Biochemist: The target is the C-terminal domain-containing protein of a TetR-type transcriptional regulator from Lactobacillaceae, and the binder is a 63-residue minibinder.

Target sequence: MDLKNQTKLLFARELEEMLKTIPMDKIRIVDLCKRCNTIPQTFYYHFHDKYELVAWTFLYDFSKTYVNQDFEYSVKSIVDNLKQMNQRRVFYQKTYTQHSQNSIDQYIQKFNIHSAIDAMENHSQQPVTFDQLLEIKYHSYGMMGLFQEWINDKSTVSIEQLAQFQFDHTPDFLKIAYQNYSFKKISKKLH

Starting binder: MKFSGFFGFFLSFIKAILKGRGERVTVKSIDSFLSSLLDNFDDDDDPVAKFLRRVRRTLRRYS

Structure prediction before any mutation:
């Protein structure tokens, strides 16, 4: 067990259990702390509120899967990502059921496109070409749409089918960039 | 980067969190929340802290 994160992980585990039957907005810190045999002061030492705990839990799980492991861009890694997201499916469904557009959806799309550009330019040490940019945008827009259908129960596609499709339709130049671009390499460059 | 699709999902997750808190969802409010999350990581060399700093940097650059 990770001793430095032991208390935070206990909070995370008990919050996940509460979320199975209690909506997030109804969860009280005092009740969470009772489940953990502790007091609210201990919780607030670590987190400003229950939402920071949820975000921390997500990042903790992410770090154990992606940041601390040397793995390749592959169908398996995409399946693992989708399975992790599926563990919180109802929560994401509640958050993706928005009926109004806002500027954040546009930033998410820009973020995805620029993350792919960063992977390419880090690999090639040259700016992406116009044709490469179009292929990146095409793949990003299409996968965002397919993911949104999947998470909102508007499609019968399985996790495995969606992952295979994403990988198979990733442009070859981008596959190479992703397979050579890892969090460990980014960390080395910052030295 | 194996993070590219995940960054979008992570930001959507943060958006959902801010809506649940009753906050207006803006680049500024997302950035403030990410800054608060960084307080949970003691080591500047922590890979998650580096990831969060990269997300914040990218969010500000493309806003």
């Amino acid at each position: 067990m990770d001793l430095k994160n032991q208390t935070k992980l206990l909070f995370a585990r008990e919050l996940e259990e509460m979320l199975k039957t209690i909506p997030m907005d109804k969860i009280r810190i005092v009740d969470l702390c009772k489940r953990c045999n502790t007091i609210p002061q201990t919780f607030y030492y670590h987190f400003h509120d229950k939402y920071e705990l949820v975000a921390w839990t997500f990042l903790y799980d992410f770090s154990k899967t992606y940041v601390n492991q040397d793995f390749e861009y592959s169908v398996k890694s995409i399946v693992d990502n989708l399975k992790q997201m599926n563990q919180r499916r109802v929560f994401y469904q509640k958050t993706y059921t928005q009926h109004s557009q806002n500027s954040i959806d546009q930033y998410i799309q820009k973020f995805n496109i620029h993350s792919a550009i960063d992977a390419m330019e880090n690999h090639s040490q040259q700016p992406v070409t116009f044709d490469q940019l179009l292929e990146i945008k095409y793949h990003s827009y299409g996968m965002m749409g397919l993911f949104q259908e999947w998470i909102n129960d508007k499609s019968t596609v399985s996790i495995e089918q969606l992952a295979q499709f994403q990988f198979d339709h990733t442009p070859d130049f981008l596959k190479i960039a992703y397979q050579n671009y890892s969090f460990k390499k980014i960390s080395k460059k910052l030295h | 980067m194996k993070f590219s699709g995940f960054f979008g999902f992570f930001l959507s997750f943060i958006k959902a969190i801010l809506k649940g808190r009753g906050e207006r969802v803006t680049v500024k409010s997302i950035d403030s929340f990410l800054s608060s999350l960084l307080d949970n990581f003691d080591d500047d060399d922590d890979p998650v802290a580096k990831f969060l700093r990269r997300v914040r940097r990218t969010l500000r650059r493309y806003s």

What is the site like?

Structural biologist: It is mostly helical and rich in aromatic residues, including the target's Y51, F58, F62 and F111, with some charged ones and several loops. The binder meets it with three helices. All structures and binding effects here are computed, and none should be taken as an experimental result.

Biochemist: Round one is A16S, in binder helix 1, where the alanine has no consistent target contact. What happens?

Structural biologist: The modelled interaction gets weaker. The complex cannot be placed reliably, so contacts offer no explanation. The starting design stays as the parent, the best so far, on which the next mutation is made.

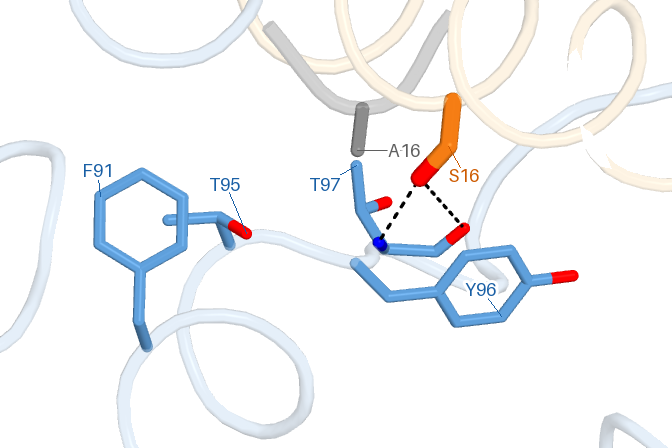
A16S near target T95, Y96 and T97, with the old side chain gray, the new one orange and target residues blue. The close-ups each come from a single predicted structure, whose polar contacts are dashed; a bond that most other predictions lack is treated as absent in the text.

Biochemist: Next is K2S, in the binder's opening loop. The lysine lies against target F71 and S182 and hydrogen-bonds to the F71 backbone.

Structural biologist: Predicted binding is improved, and K2S is carried forward. The serine only grazes target H139 and Y178, while binder M1 leaves target F183 and binder N40 leaves target W56. New contacts hardly explain the gain; perhaps a short side chain lets this end settle differently.

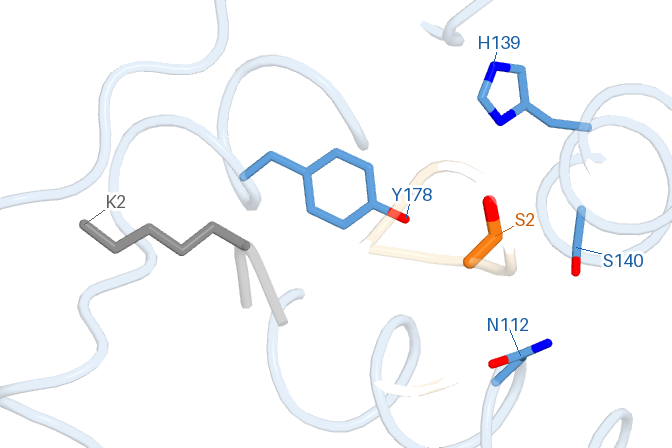
K2S near target H139 and Y178, with the old binder laid onto the new pose.

Biochemist: What about F13I? This helix 1 ring sits among target V54, F58, Y92, T95 and Y96.

Structural biologist: It underperforms in silico, and no dependable pose emerges. Isoleucine is hydrophobic too, but shorter and branched, so it probably cannot fill a pocket lined with aromatic rings as phenylalanine does.

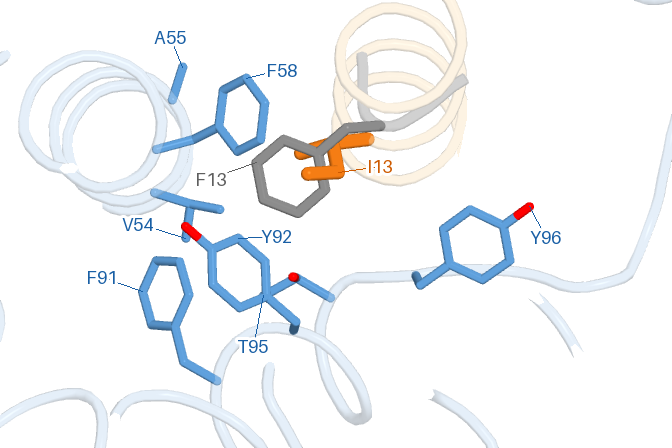
F13I among target V54, F58, Y92, T95 and Y96.

Biochemist: Round four is F10Y+S36K+Y62L, across all three helices. F10 contacts target F58 and L59, S36 hydrogen-bonds to target H48 and E52, and Y62 rests on target Y107 and H114.

Structural biologist: The combination is predicted to impair binding severely. The pose is uncertain, and no single mutation can be blamed. Burying a hydroxyl at position 10 or losing the serine's hydrogen bonds could each be costly.

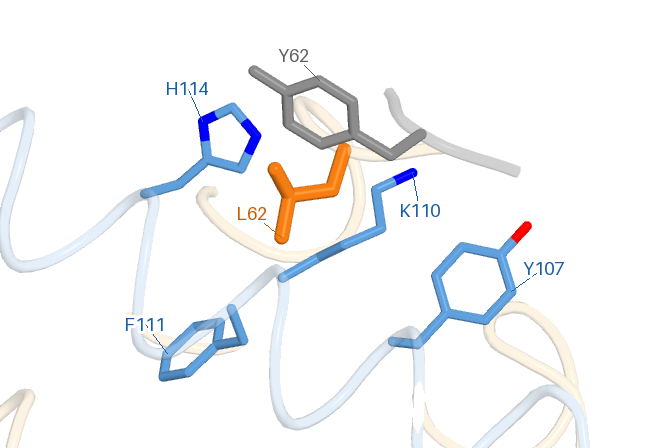
Y62L beside target Y107, K110, F111 and H114.

Biochemist: And S4P+F6L+N40K? In helix 1, S4 has no regular partner and F6 meets target F58 and F62. In helix 2, N40 brushes target K8, H46, E52 and W56.

Structural biologist: Predicted binding is reduced. The proline contacts target S115, A116 and Y178, and the leucine touches target F62 and Y66 but not F58. The lysine forms a salt bridge with target E52, which loses its hydrogen bond to binder S36. The new contacts may simply not repay those given up.

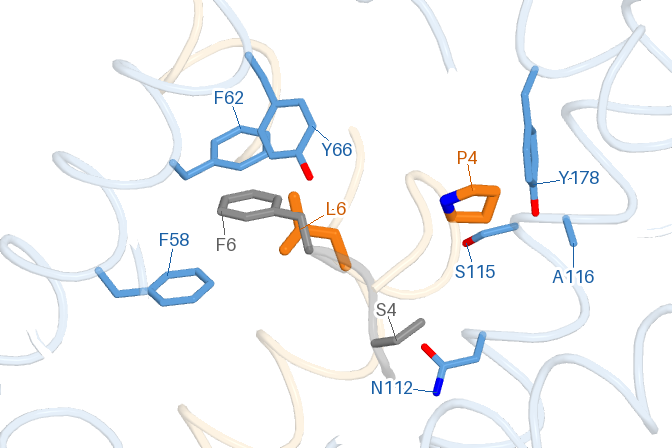
S4P+F6L near target F58, F62, Y66, S115 and Y178, with the old binder laid onto the new pose.

Biochemist: Then comes F7H+R54F+R60Y. F7 leans on target F111. In helix 3, R54 hydrogen-bonds to target Y181 and touches I186, while R60 just skims target Y107.

Structural biologist: This set is predicted to weaken binding, with no trustworthy placement of the binder. Histidine may be too polar beside target F111, but the three effects cannot be separated.

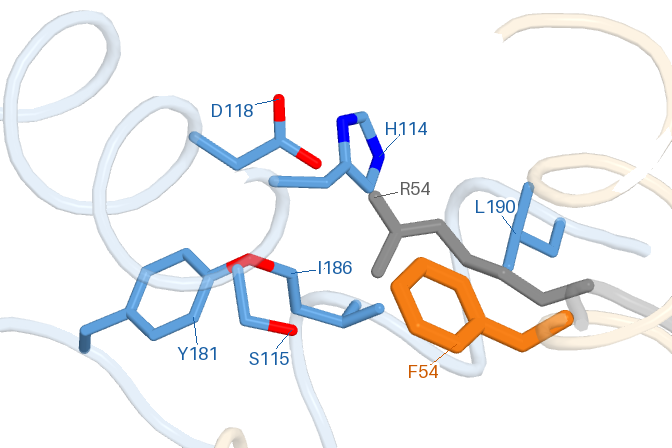
R54F near target D118, Y181, I186 and L190.

Biochemist: Round seven is A16S again, now on the parent carrying K2S, where the alanine touches target Y96.

Structural biologist: This time it outperforms the parent in silico and is kept. The serine retains Y96 and hydrogen-bonds to the target's T97 backbone, and binder K19 gains target H99. The hydroxyl seems useful only when the helix is positioned to reach that loop, which K2S may allow. A mutation's effect can depend on its background.

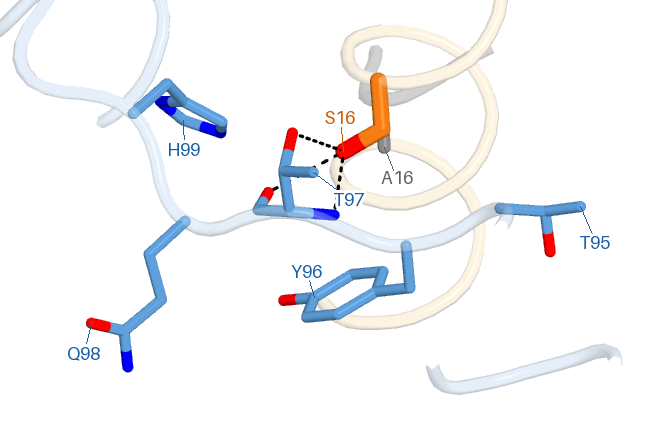
A16S beside target Y96, T97 and H99.

Biochemist: How does F3E fare? The ring, early in helix 1, lies against target Y178 and Y181.

Structural biologist: The modelled interaction gets much weaker. Glutamate finds no lasting partner, and binder F51 loses target F183. A salt bridge appears between binder R61 and target D118, but evidently falls short of replacing the aromatic packing.

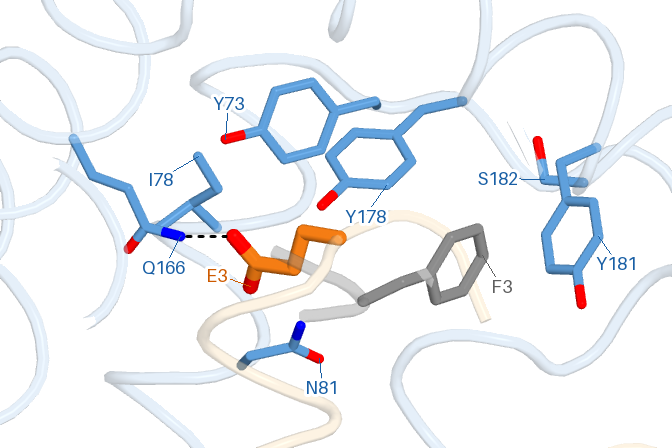
F3E near target Y178, Y181 and S182.

Biochemist: Next, F3M+R54E+L59E. F3 has those same tyrosines, R54 now forms a salt bridge with target D118, and binder L59, in helix 3, lightly touches target F111.

Structural biologist: Together they are predicted to impair binding. Methionine shifts to target Y66, E54 has no stable contact, and E59 hydrogen-bonds to target Y107. Binder F51 again loses target F183. Losing the ring or placing an acid near target D118 could be responsible, though neither is isolated here.

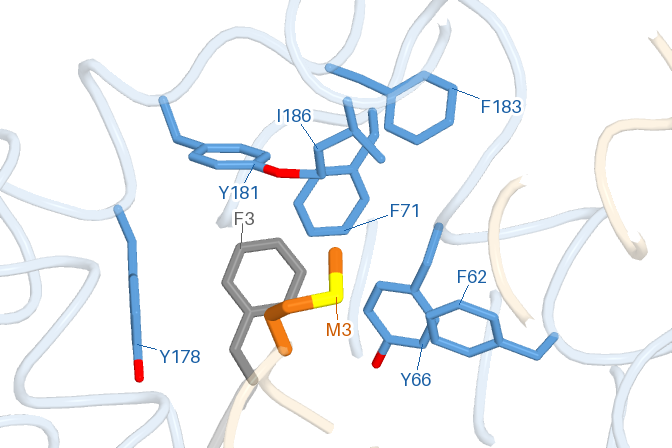
F3M near target Y66, Y178, Y181 and F183.

Biochemist: What does T58R do? This helix 3 threonine sits against target F111.

Structural biologist: Predicted binding is sharply reduced. Arginine gives up F111 and barely reaches target D118 and Y181. Helix 1 contacts rearrange too, with binder F3 losing target Y178 and binder F7 losing target S115. The long, charged side chain probably does not fit where threonine does.

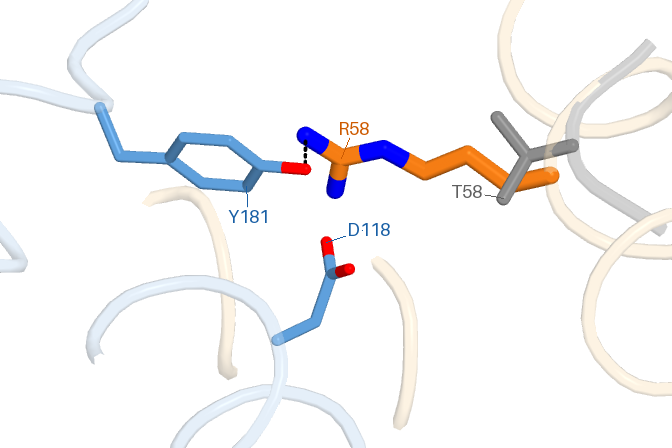
T58R near target D118 and Y181, with the old binder laid onto the new pose.

Biochemist: Round eleven is R54L, replacing the arginine that pairs with target D118.

Structural biologist: It is predicted to strengthen binding and joins the parent. Leucine nestles against target L190, binder F3 trades target Y178 for Y66, and binder S4 gains target S115. A moderately sized hydrophobe apparently suits this spot better than an exposed salt bridge. Phenylalanine here came with other mutations, so its own effect is unknown.

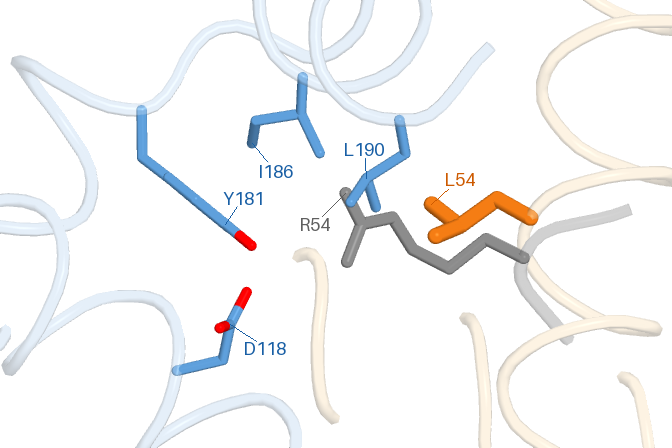
R54L near target D118, I186 and L190.

Biochemist: And G20Q? This glycine, near the end of helix 1, makes a backbone hydrogen bond to target Y51.

Structural biologist: Predicted binding is essentially unchanged, so the parent stays. Glutamine keeps that bond, touches target T95 and hydrogen-bonds to its backbone. The added contacts may only offset the cost of fitting a side chain here.

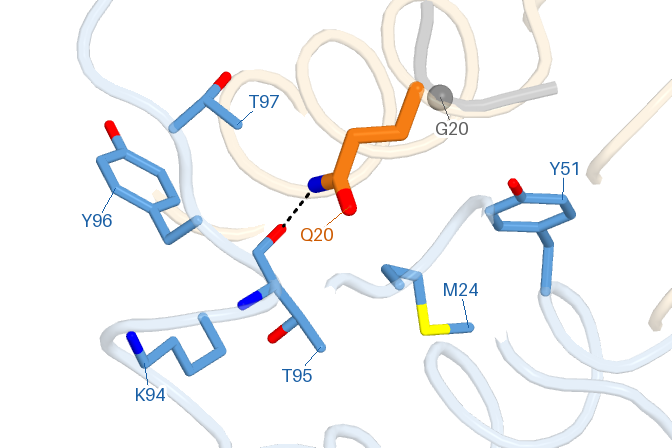
G20Q beside target Y51 and T95.

Biochemist: What about G20E, at the same glycine bonded to target Y51?

Structural biologist: That underperforms in silico. The backbone bond survives and glutamate lies against Y51, but binder M1 loses target F147. Unlike glutamine, charged glutamate cannot donate a hydrogen bond to the target's T95 backbone, which may account for the difference.

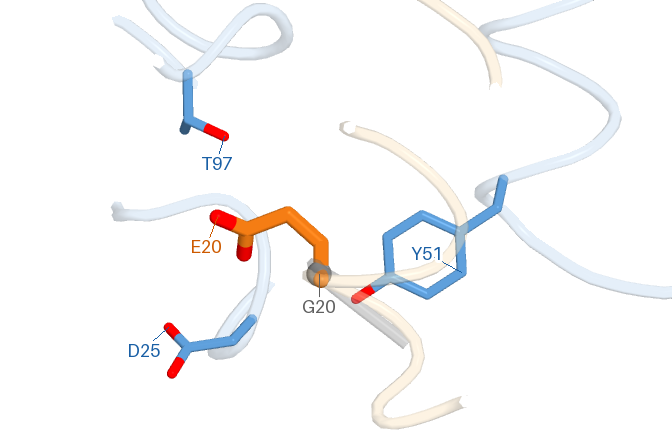
G20E near target D25, Y51 and T97.

Biochemist: And G20A, adding just a methyl group beside that Y51 bond?

Structural biologist: The modelled interaction gets weaker. Alanine keeps the bond and touches Y51, but binder S16 loses its hydrogen bond to target T97. This fits the idea that a side chain here carries a cost, which alanine has no polar group to repay.

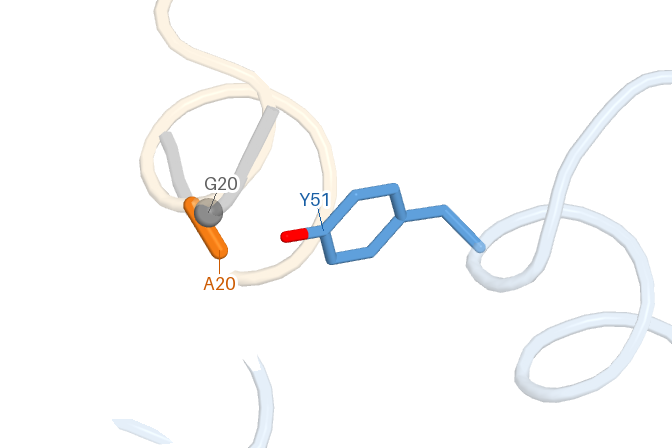
G20A beside target Y51.

Biochemist: Round fifteen is F7I+G20Q+Y62N. F7 contacts target F111 and S115, G20 bonds to target Y51, and Y62 rests on target Y107 and H114.

Structural biologist: The trio is predicted to improve binding and becomes the parent. I7 keeps target F111, N62 keeps target Y107, and Q20 bonds to target Y51 and the T95 backbone. Binder L37 gains target W56, and binder N40 hydrogen-bonds to target K8. Since G20Q alone is neutral, trimming the two rings may help the helices settle, but no one mutation earns the credit.

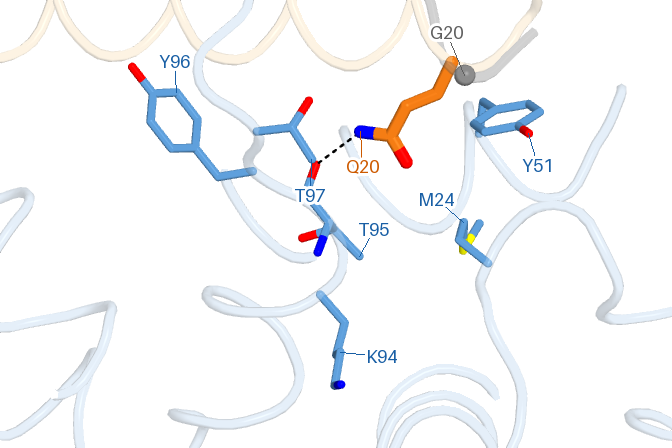
G20Q beside target Y51, T95 and Y96.

Biochemist: Next is F9R. This helix 1 ring is surrounded by target F58, F62, M85, Y96 and F147.

Structural biologist: It is predicted to weaken binding greatly. Arginine still touches target F58 and F147 and hydrogen-bonds to target N81, but loses the rest. One hydrogen bond is probably poor compensation for burying a charge in so hydrophobic a pocket.

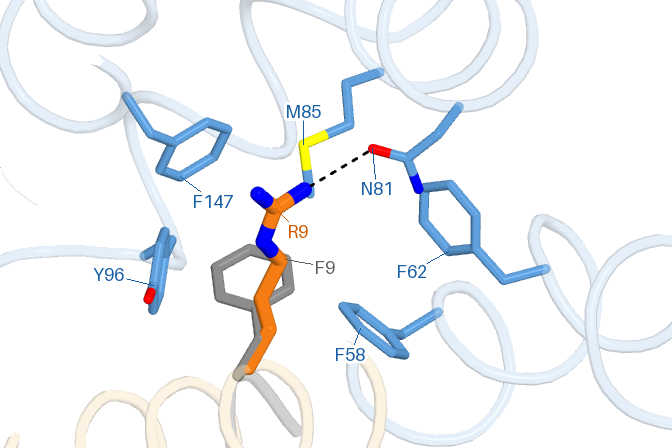
F9R among target F58, F62, N81, M85 and F147.

Biochemist: What about F9S, putting a small, uncharged residue in that same pocket?

Structural biologist: It underperforms badly in silico. Only a backbone hydrogen bond to target Y96 is seen, and binder F3 and S4 both lose target Y181. So avoiding charge is not enough: the pocket appears to need filling with hydrophobic bulk.

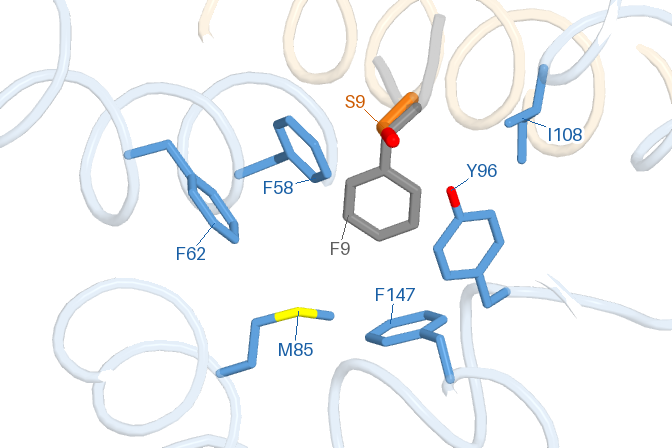
F9S among target F58, F62, M85, Y96 and F147.

Biochemist: Then L11N+R21A+L59H. In helix 1, L11 contacts target I108 and F111, and R21 pairs with target D49 and touches Y51. Binder L59 lies on target Y107, with a backbone hydrogen bond to it.

Structural biologist: Predicted binding is greatly reduced. N11 keeps only F111, A21 keeps only Y51, and H59 has no persistent contact. Binder F9 also loses target M85 and F147, and binder K15 its salt bridge to target D105. The losses probably add up, though their shares are unknown.

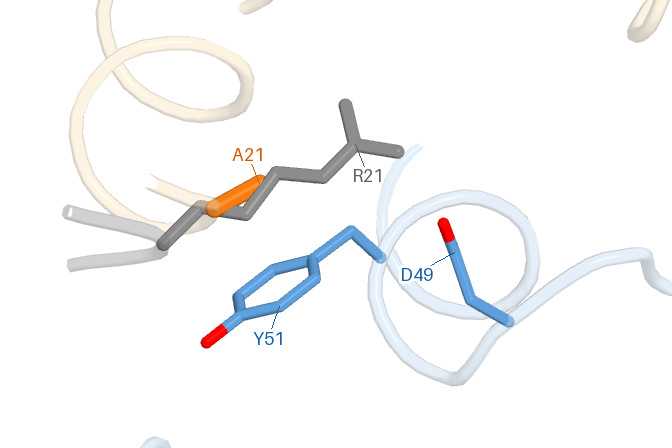
R21A beside target D49 and Y51.

Biochemist: Which design is best overall?

Structural biologist: The one from round fifteen, carrying K2S+F7I+A16S+G20Q+R54L+Y62N. Its predicted binding is far better than the start's, and its interface is modelled with confidence.

Final binder: MSFSGFIGFFLSFIKSILKQRGERVTVKSIDSFLSSLLDNFDDDDDPVAKFLRLVRRTLRRNS

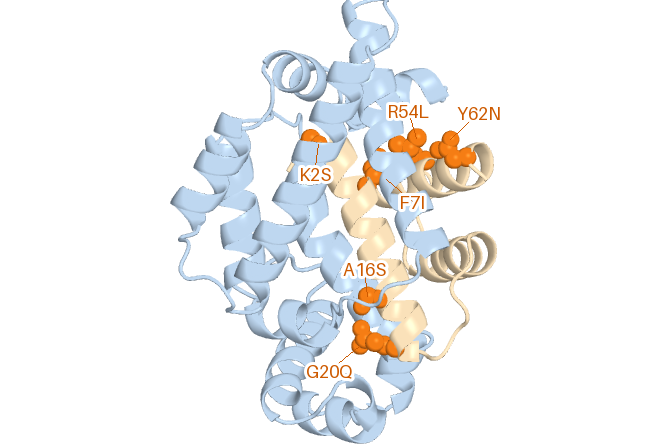
The whole final complex, with the target pale blue, the binder pale orange and side chains that differ from the start as orange spheres.

Biochemist: So what does this target want from a binder?

Structural biologist: Above all, the predictions favor aromatic rings along helix 1: F3 against target Y66, Y181 and F183, F9 in the pocket of target F58, F62, M85 and F147, and F13 against target V54, F58 and Y96. Binder F6, F10 and L11 extend that hydrophobic face, although they were changed only in combinations. In helix 3, the models prefer leucine at 54, beside target I186 and L190, and compact threonine at 58, against target F111.

Around that core, they favor serine at binder position 2 and, given that, serine at 16 to reach target T97. Position 20 takes glycine or glutamine, and the smaller I7 and N62 do well together with Q20. The best design also retains salt bridges from binder K15 to target D105 and binder R21 to target D49.

The predictions argue against charge at binder positions 3, 9 and 58, smaller side chains at 9 and 13, and alanine or glutamate at 20. A new salt bridge or hydrogen bond is not expected to make up for lost core packing.